The target is the globin of Aplysia kurodai: SLSAAEADLVGKSWAPVYANKDANGDAFLLSLFEKFPNNANYFADFKGKSIADIKASPKLRDVSSRIFTRLNEFVNNAADAGKMSAMLSQFASEHVGFGVGSAQFENVRSMFPAFVASLSAPPADDAWNKLFGLIVAALKAAGK

The starting binder is a nanobody, numbered sequentially along its chain: EVQLVESGGGLVQAGGSLRLSCVASGIILKSSRMAWYRQPPGNERDWVATIFGRFKLYADSVKGRFTVSRDNAKNTLYLQMNSLEPEDTATYYCWDLWNNIWGQGTLVTVSS

This is the structural model for those sequences.
Amino acid sequence: SLSAAEADLVGKSWAPVYANKDANGDAFLLSLFEKFPNNANYFADFKGKSIADIKASPKLRDVSSRIFTRLNEFVNNAADAGKMSAMLSQFASEHVGFGVGSAQFENVRSMFPAFVASLSAPPADDAWNKLFGLIVAALKAAGK
Amino acid sequence: EVQLVESGGGLVQAGGSLRLSCVASGIILKSSRMAWYRQPPGNERDWVATIFGRFKLYADSVKGRFTVSRDNAKNTLYLQMNSLEPEDTATYYCWDLWNNIWGQGTLVTVSS
Repeated sequence: SLSAAEADLVGKSWAPVYANKDANGDAFLLSLFEKFPNNANYFADFKGKSIADIKASPKLRDVSSRIFTRLNEFVNNAADAGKMSAMLSQFASEHVGFGVGSAQFENVRSMFPAFVASLSAPPADDAWNKLFGLIVAALKAAGK
Repeated sequence: EVQLVESGGGLVQAGGSLRLSCVASGIILKSSRMAWYRQPPGNERDWVATIFGRFKLYADSVKGRFTVSRDNAKNTLYLQMNSLEPEDTATYYCWDLWNNIWGQGTLVTVSS
């Protein structure tokens, strides 16, 4: 889990991003697919599609909303060691069956702190990096 | 109606620099998610750079050489291209994510 100070920083940096989650979620997901095209291949609705086609698809909002809603749950519980342990185990269990592994979330980890920082949040880069580190570690422990 | 017009392309020797412009009408660039793409001759369109608010992201092949920026007063997107290489030869397009609108393109030719 994160320390109370780390969780506070993540929460404050996250709040304005989540307040506009539809636009910010779509923007982040498309930027992820621009930088790391292979990440899009793990979604049946996006596999083999150009960025313009993914943007035009109503499935973009469905996927981005699910990702941002789940991340919001992690942020809200980031300092609660018991809840975080359970949430990380459940998250890893869900993703083993999709073929999505730690490498895909390392790609997210490499971009997300800078994305959040660019939206006028207080600096929380190290705390965000730690949060995604926990997610990646849980995926690795589950066998990928 | 949203229109994007690129300019600033041309012939330049390797090692040189160019600045591309994308003038927008019908939208306010300040609040838009914009990108530069390029299409080398006979190839598919490749992502170059993205700007959204203060967030900037670059393809590995151009990182450190190209800079995307925006002038809100002129409603204009820029791509500063330094240390140009022959592999940078392409038609460059700007793209407005929210309206899914592309410009007409501007040709950049980098000679050795």

All structures and effects described here come from computation, and none was measured in an experiment.

The first mutant changes the binder's arginine 33 to threonine. In CDR1, Arg33 hydrogen-bonds to target Ser31 and forms a salt bridge with target Glu34. Carrying this mutation, the binder is predicted to be severely impaired relative to the starting design, which remains the template. No reliable pose emerges. Threonine is probably too short to offer anything in place of the lost contacts.

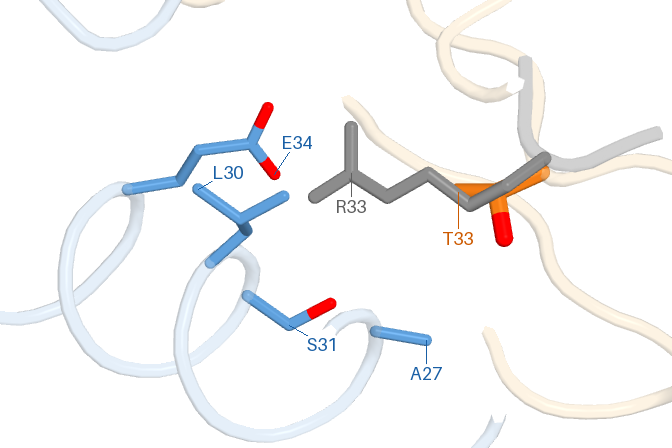
Arginine 33 to threonine near target Ser31 and Glu34, with the old side chain gray, the new one orange and the target's residues blue. The close-ups each come from a single predicted structure, whose polar contacts are dashed; some don't hold up in repeat predictions, and the text doesn't count them.

Next is phenylalanine 55 to lysine, in CDR2, where the ring rests on target Ala114 and Phe115. Predicted binding heads sharply downward. The complex has no dependable geometry, plausibly because a charged, flexible chain suits this nonpolar patch poorly.

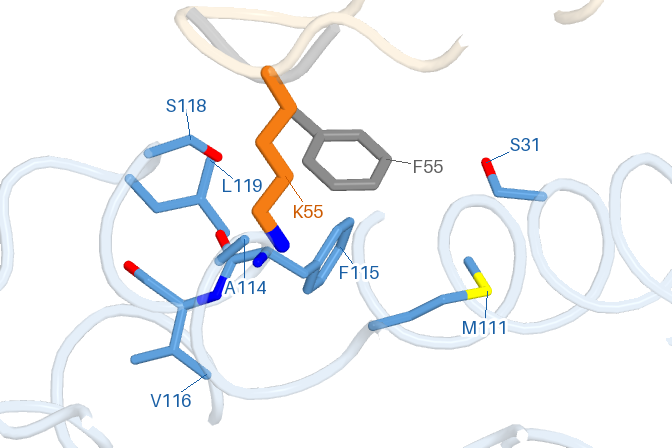
Phenylalanine 55 to lysine, laid onto the template's pose beside target Ala114 and Phe115.

Two CDR2 mutations come together: phenylalanine 52 to isoleucine and arginine 54 to tyrosine. Phe52 lies against target Ala27 and Phe115, while Arg54 leans on target Ser118 and hydrogen-bonds to its backbone. By the model's reckoning, this is a much weaker binder than the template. It finds no convincing placement. Lost ring packing, the lost hydrogen bond or both could be responsible.

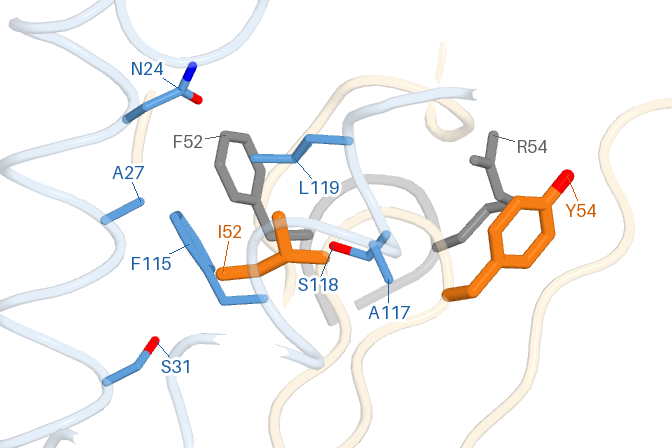
Phenylalanine 52 to isoleucine and arginine 54 to tyrosine, with target Ala27, Phe115 and Ser118.

Arginine 54 to methionine alters only the residue bonded to the backbone of target Ser118. In the prediction, it seems to hurt binding. Met54 just grazes Ser118. Methionine is long but cannot donate a side-chain hydrogen bond, which likely explains the loss.

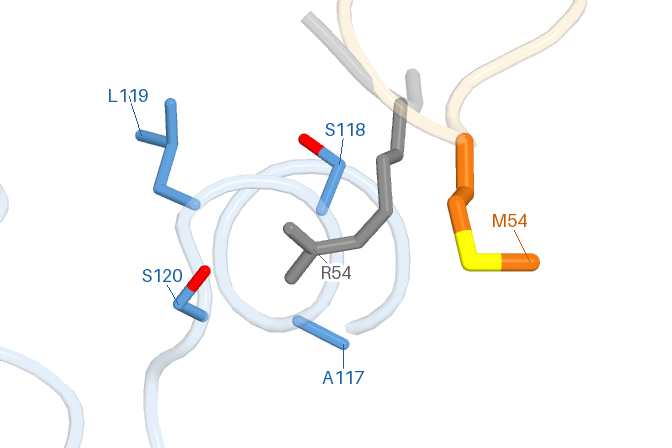
Arginine 54 to methionine beside target Ala117 and Ser118.

Tryptophan 95 to isoleucine replaces a CDR3 ring that covers target Ile51, Ala52 and Lys55. The mutant is predicted to underperform the template. Ile95 makes no lasting contact. Binder Leu57 gains target Met111, but binder Tyr37 and Trp47 lose their hydrogen bonds to target Glu34, and binder Trp98 leaves target Ala23. The large ring may help seat the whole binding face.

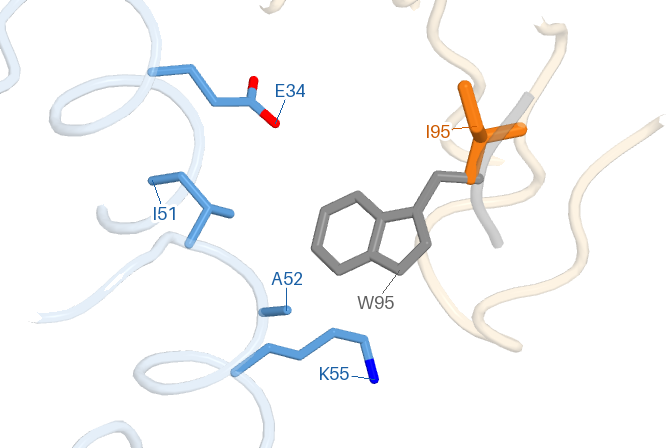
Tryptophan 95 to isoleucine near target Ile51, Ala52 and Lys55.

Lysine 56 to isoleucine changes a CDR2 residue with no steady hold on the target. The modelled interaction benefits, and this mutant becomes the template. Ile56 makes no regular contact either. Elsewhere, binder Leu97 picks up target Ala27 and binder Trp95 lets go of target Ala52. These shifts do not clearly explain the gain, though a β-branched residue might steady the loop.

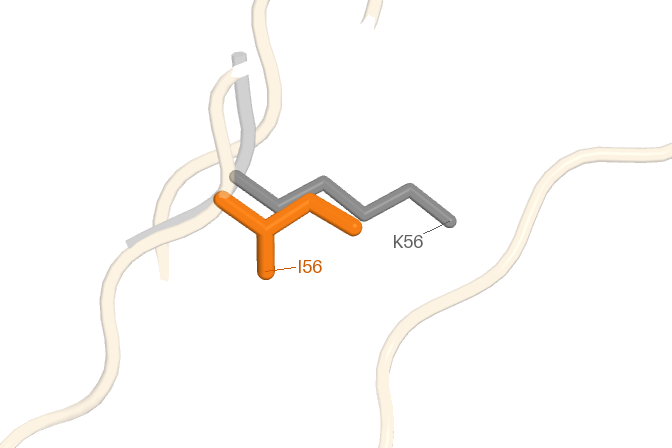
Lysine 56 to isoleucine, with no target residue close enough to draw.

Phenylalanine 55 to histidine swaps the ring that now sits on target Met111, Ala114 and Phe115. With histidine, the binder is expected to bind far less well than the template. Its position on the target is unresolved. A smaller, polar ring apparently cannot stand in for phenylalanine on this greasy surface.

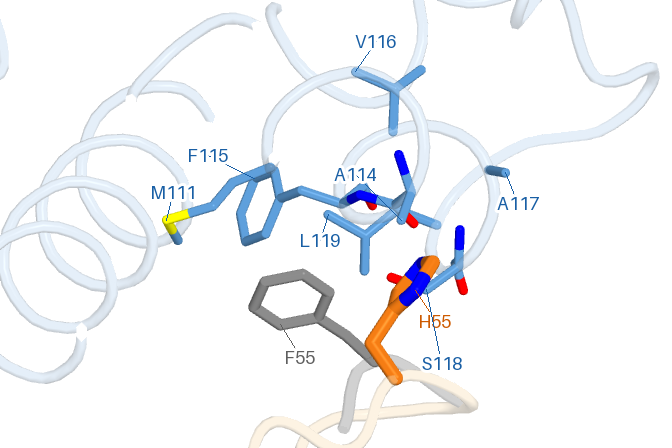
Phenylalanine 55 to histidine, laid onto the template's pose near target Met111, Ala114 and Phe115.

Alanine 35 to tyrosine enlarges a CDR1 residue that only brushes target Glu34. The computed direction of binding is steeply downward. No trustworthy pose is found. Tyrosine probably crowds the space where neighboring binder side chains gather around Glu34.

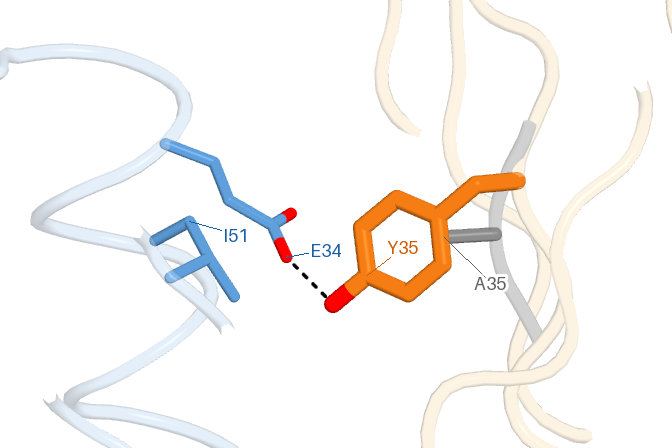
Alanine 35 to tyrosine beside target Glu34 and Ile51.

Asparagine 100 to tryptophan falls in CDR3, at a position in slight contact with target Lys55. The model reckons this mutant a far weaker binder than the template. It cannot be placed with confidence. So bulky a ring may disturb the loop that presents binder Trp95 and Trp98.

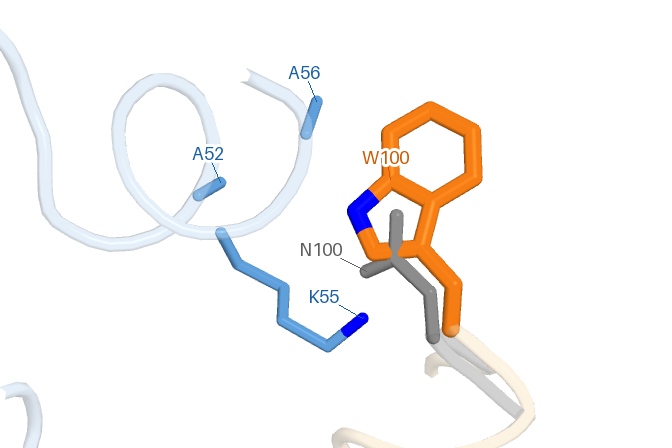
Asparagine 100 to tryptophan, laid onto the template's pose near target Lys55.

In arginine 54 to asparagine, the outgoing side chain rests on target Ser118 and, in this template, hydrogen-bonds to the backbone of target Ala117. The mutation appears to hurt predicted binding badly. Asn54 still meets Ser118, but the hydrogen bond is gone. Binder Trp95 trades target Lys55 for Ala52, while binder Phe52 and Leu97 lose target Leu119 and Ala27, respectively. Taken with methionine, this suggests the position needs both reach and a hydrogen-bond donor.

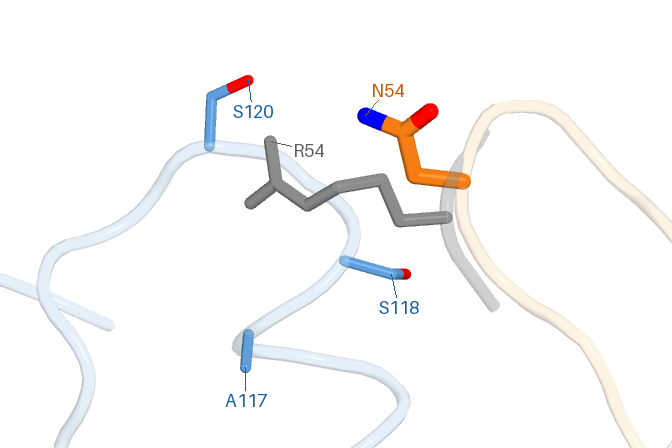
Arginine 54 to asparagine beside target Ala117 and Ser118.

Tryptophan 98 to leucine shrinks a CDR3 residue lying against target Ala23. The mutant falls short of the template in modelled binding. Leu98 merely skims target Lys55, and new packing of binder Arg33 on target Ala27 does not compensate. Leucine likely lacks the breadth to cover this part of the helix.

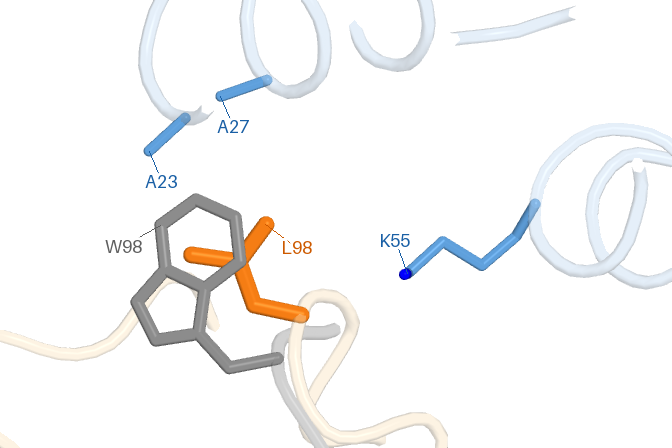
Tryptophan 98 to leucine with target Ala23, Ala27 and Lys55.

Phenylalanine 55 to tyrosine adds a hydroxyl to the ring facing target Met111, Ala114 and Phe115. The predicted interaction suffers greatly. No well-defined complex results. As with lysine and histidine, a polar group seems unwelcome here, and the hydroxyl may also lack room.

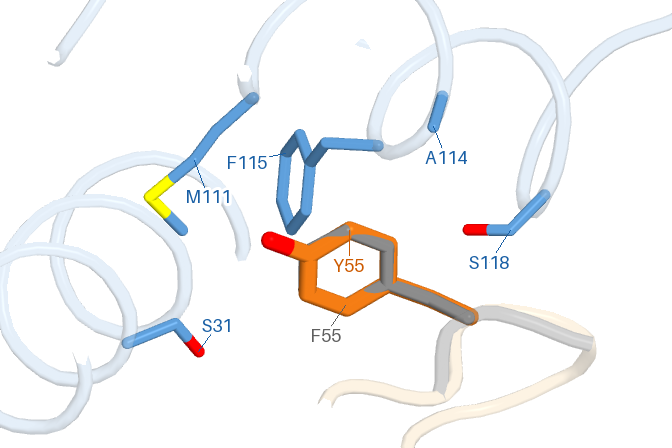
Phenylalanine 55 to tyrosine near target Met111, Ala114 and Phe115.

Isoleucine 28 to threonine is paired with asparagine 100 to aspartate. Ile28, in CDR1, has no consistent target contact, and Asn100 lightly touches target Lys55. Carrying both, the binder is improved in predicted binding and becomes the template. Thr28 stays clear of the target, and Asp100 still only brushes Lys55. Attraction between those opposite charges could help, but no salt bridge appears, and neither mutation can be credited alone.

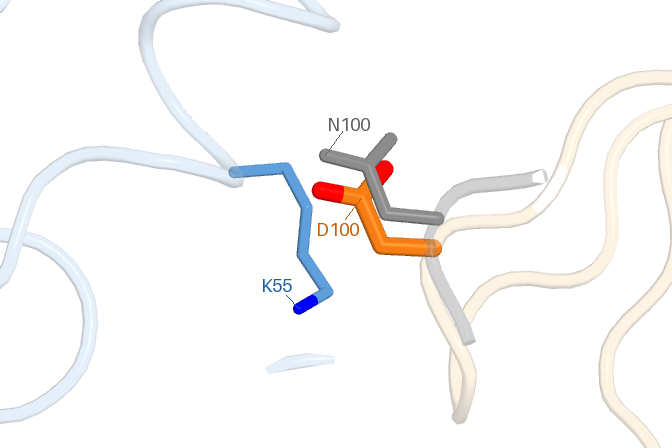
Asparagine 100 to aspartate beside target Lys55.

Arginine 33 to histidine replaces the partner of target Ser31 and Glu34 with a small ring. Modelled binding moves strongly downward. His33 settles on target Ala27 without either polar contact, and binder Trp95 loses target Lys55. This modest packing is probably too little to repay what arginine provided.

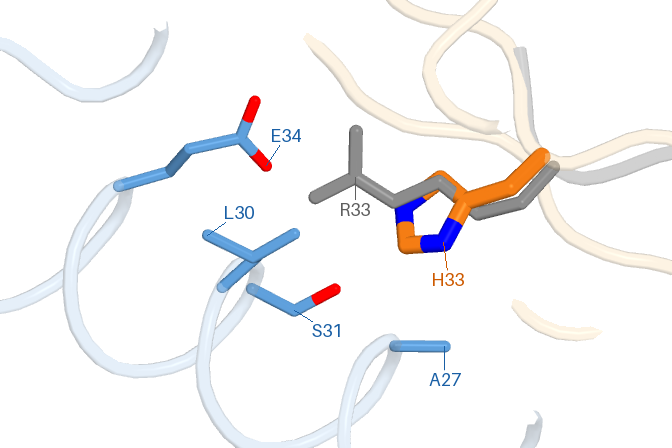
Arginine 33 to histidine with target Ala27, Ser31 and Glu34.

Tryptophan 95 to tyrosine changes the ring now set against target Ile51 and Lys55. By the model's estimate, this binder is much weaker than the template. Tyr95 loses Ile51 and makes only glancing contact with target Ala52 and Lys55. Since isoleucine also falls short, the site seems to need tryptophan's broad double ring.

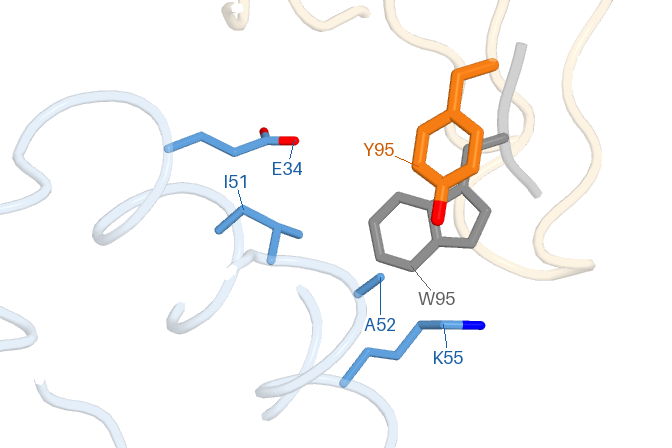
Tryptophan 95 to tyrosine near target Ile51, Ala52 and Lys55.

Leucine 57 to alanine trims a CDR2 side chain that rests on target Ser31. Computationally, this looks very damaging to binding. Ala57 no longer holds contact with the target, and binder Lys63 comes close to the like-charged target Lys35. A gap in the packing, perhaps with some repulsion, is the likely cause.

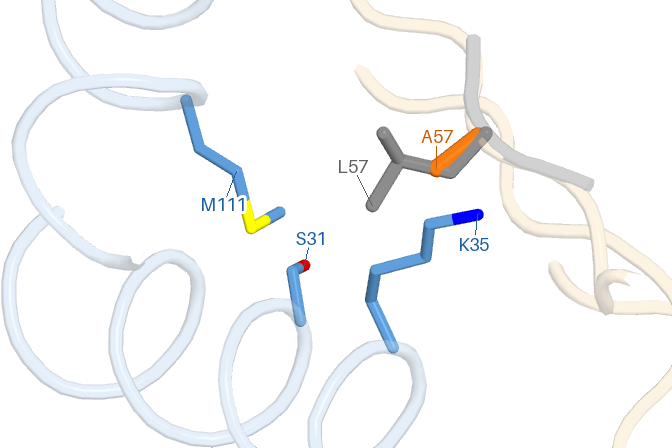
Leucine 57 to alanine with target Ser31, Lys35 and Met111.

Arginine 33 to phenylalanine puts a nonpolar ring where the template bonds to target Ser31 and Glu34. This mutant is predicted to outbind the template and takes its place. Phe33 packs against target Ala27 and Leu30. Binder Leu57 gains target Lys35, and binder Trp98 gains target Asp26 and a backbone hydrogen bond with target Lys55. Meanwhile, binder Trp95 and Leu97 release Lys55, and Leu97 also leaves Leu30. The salt bridge thus appears dispensable if replaced by enough hydrophobic packing, which threonine and histidine presumably cannot supply.

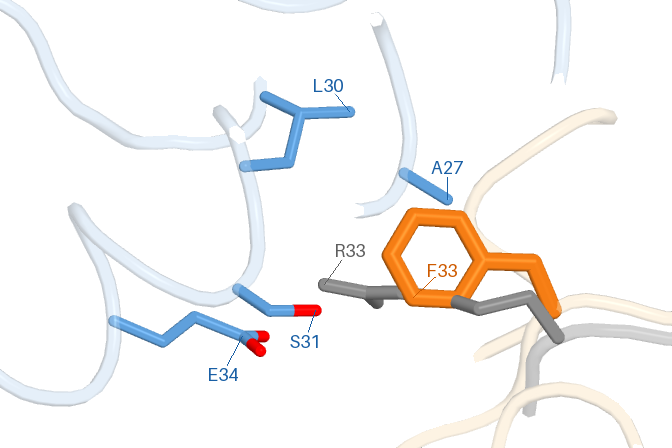
Arginine 33 to phenylalanine with target Ala27, Leu30, Ser31 and Glu34.

This mutant is the best design overall, with a confidently modelled interface and far better predicted binding than the start. It carries isoleucine 28 to threonine, arginine 33 to phenylalanine, lysine 56 to isoleucine and asparagine 100 to aspartate.

Its sequence is: EVQLVESGGGLVQAGGSLRLSCVASGITLKSSFMAWYRQPPGNERDWVATIFGRFILYADSVKGRFTVSRDNAKNTLYLQMNSLEPEDTATYYCWDLWNDIWGQGTLVTVSS

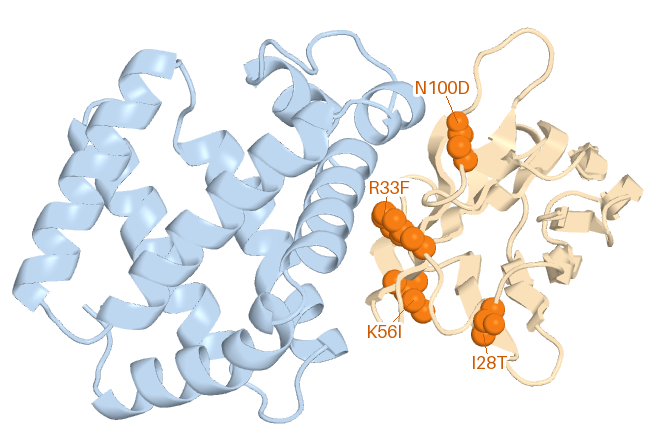
The whole final complex, with the target pale blue, the binder pale orange and the side chains that differ from the start as orange spheres.

For this globin, the predictions favor large nonpolar side chains laid across its helices. Phenylalanine suits binder position 33, over target Ala27 and Leu30, and position 55, over target Ala114 and Phe115. Binder Phe52 spans target Ala27, Phe115 and Leu119, though it is never mutated alone. Tryptophan is preferred at 95, against target Ile51 and Ala52, and at 98, against target Asp26 and Ala27. Binder Leu57 fills the space by target Ser31, Lys35 and Met111.

Among polar contacts, the models favor a long donor at binder position 54, where arginine reaches the backbone of target Ala117 and Ser118. Binder Tyr37, Trp47 and Thr50 hydrogen-bond to target Glu34, while Asp60 and the backbone of Tyr58 hold target Lys35, although none of these is tested by mutation. The predictions argue against polar groups at binder position 55, smaller side chains at 54, 57, 95 and 98, short polar ones at 33, and bulky rings at 35 and 100.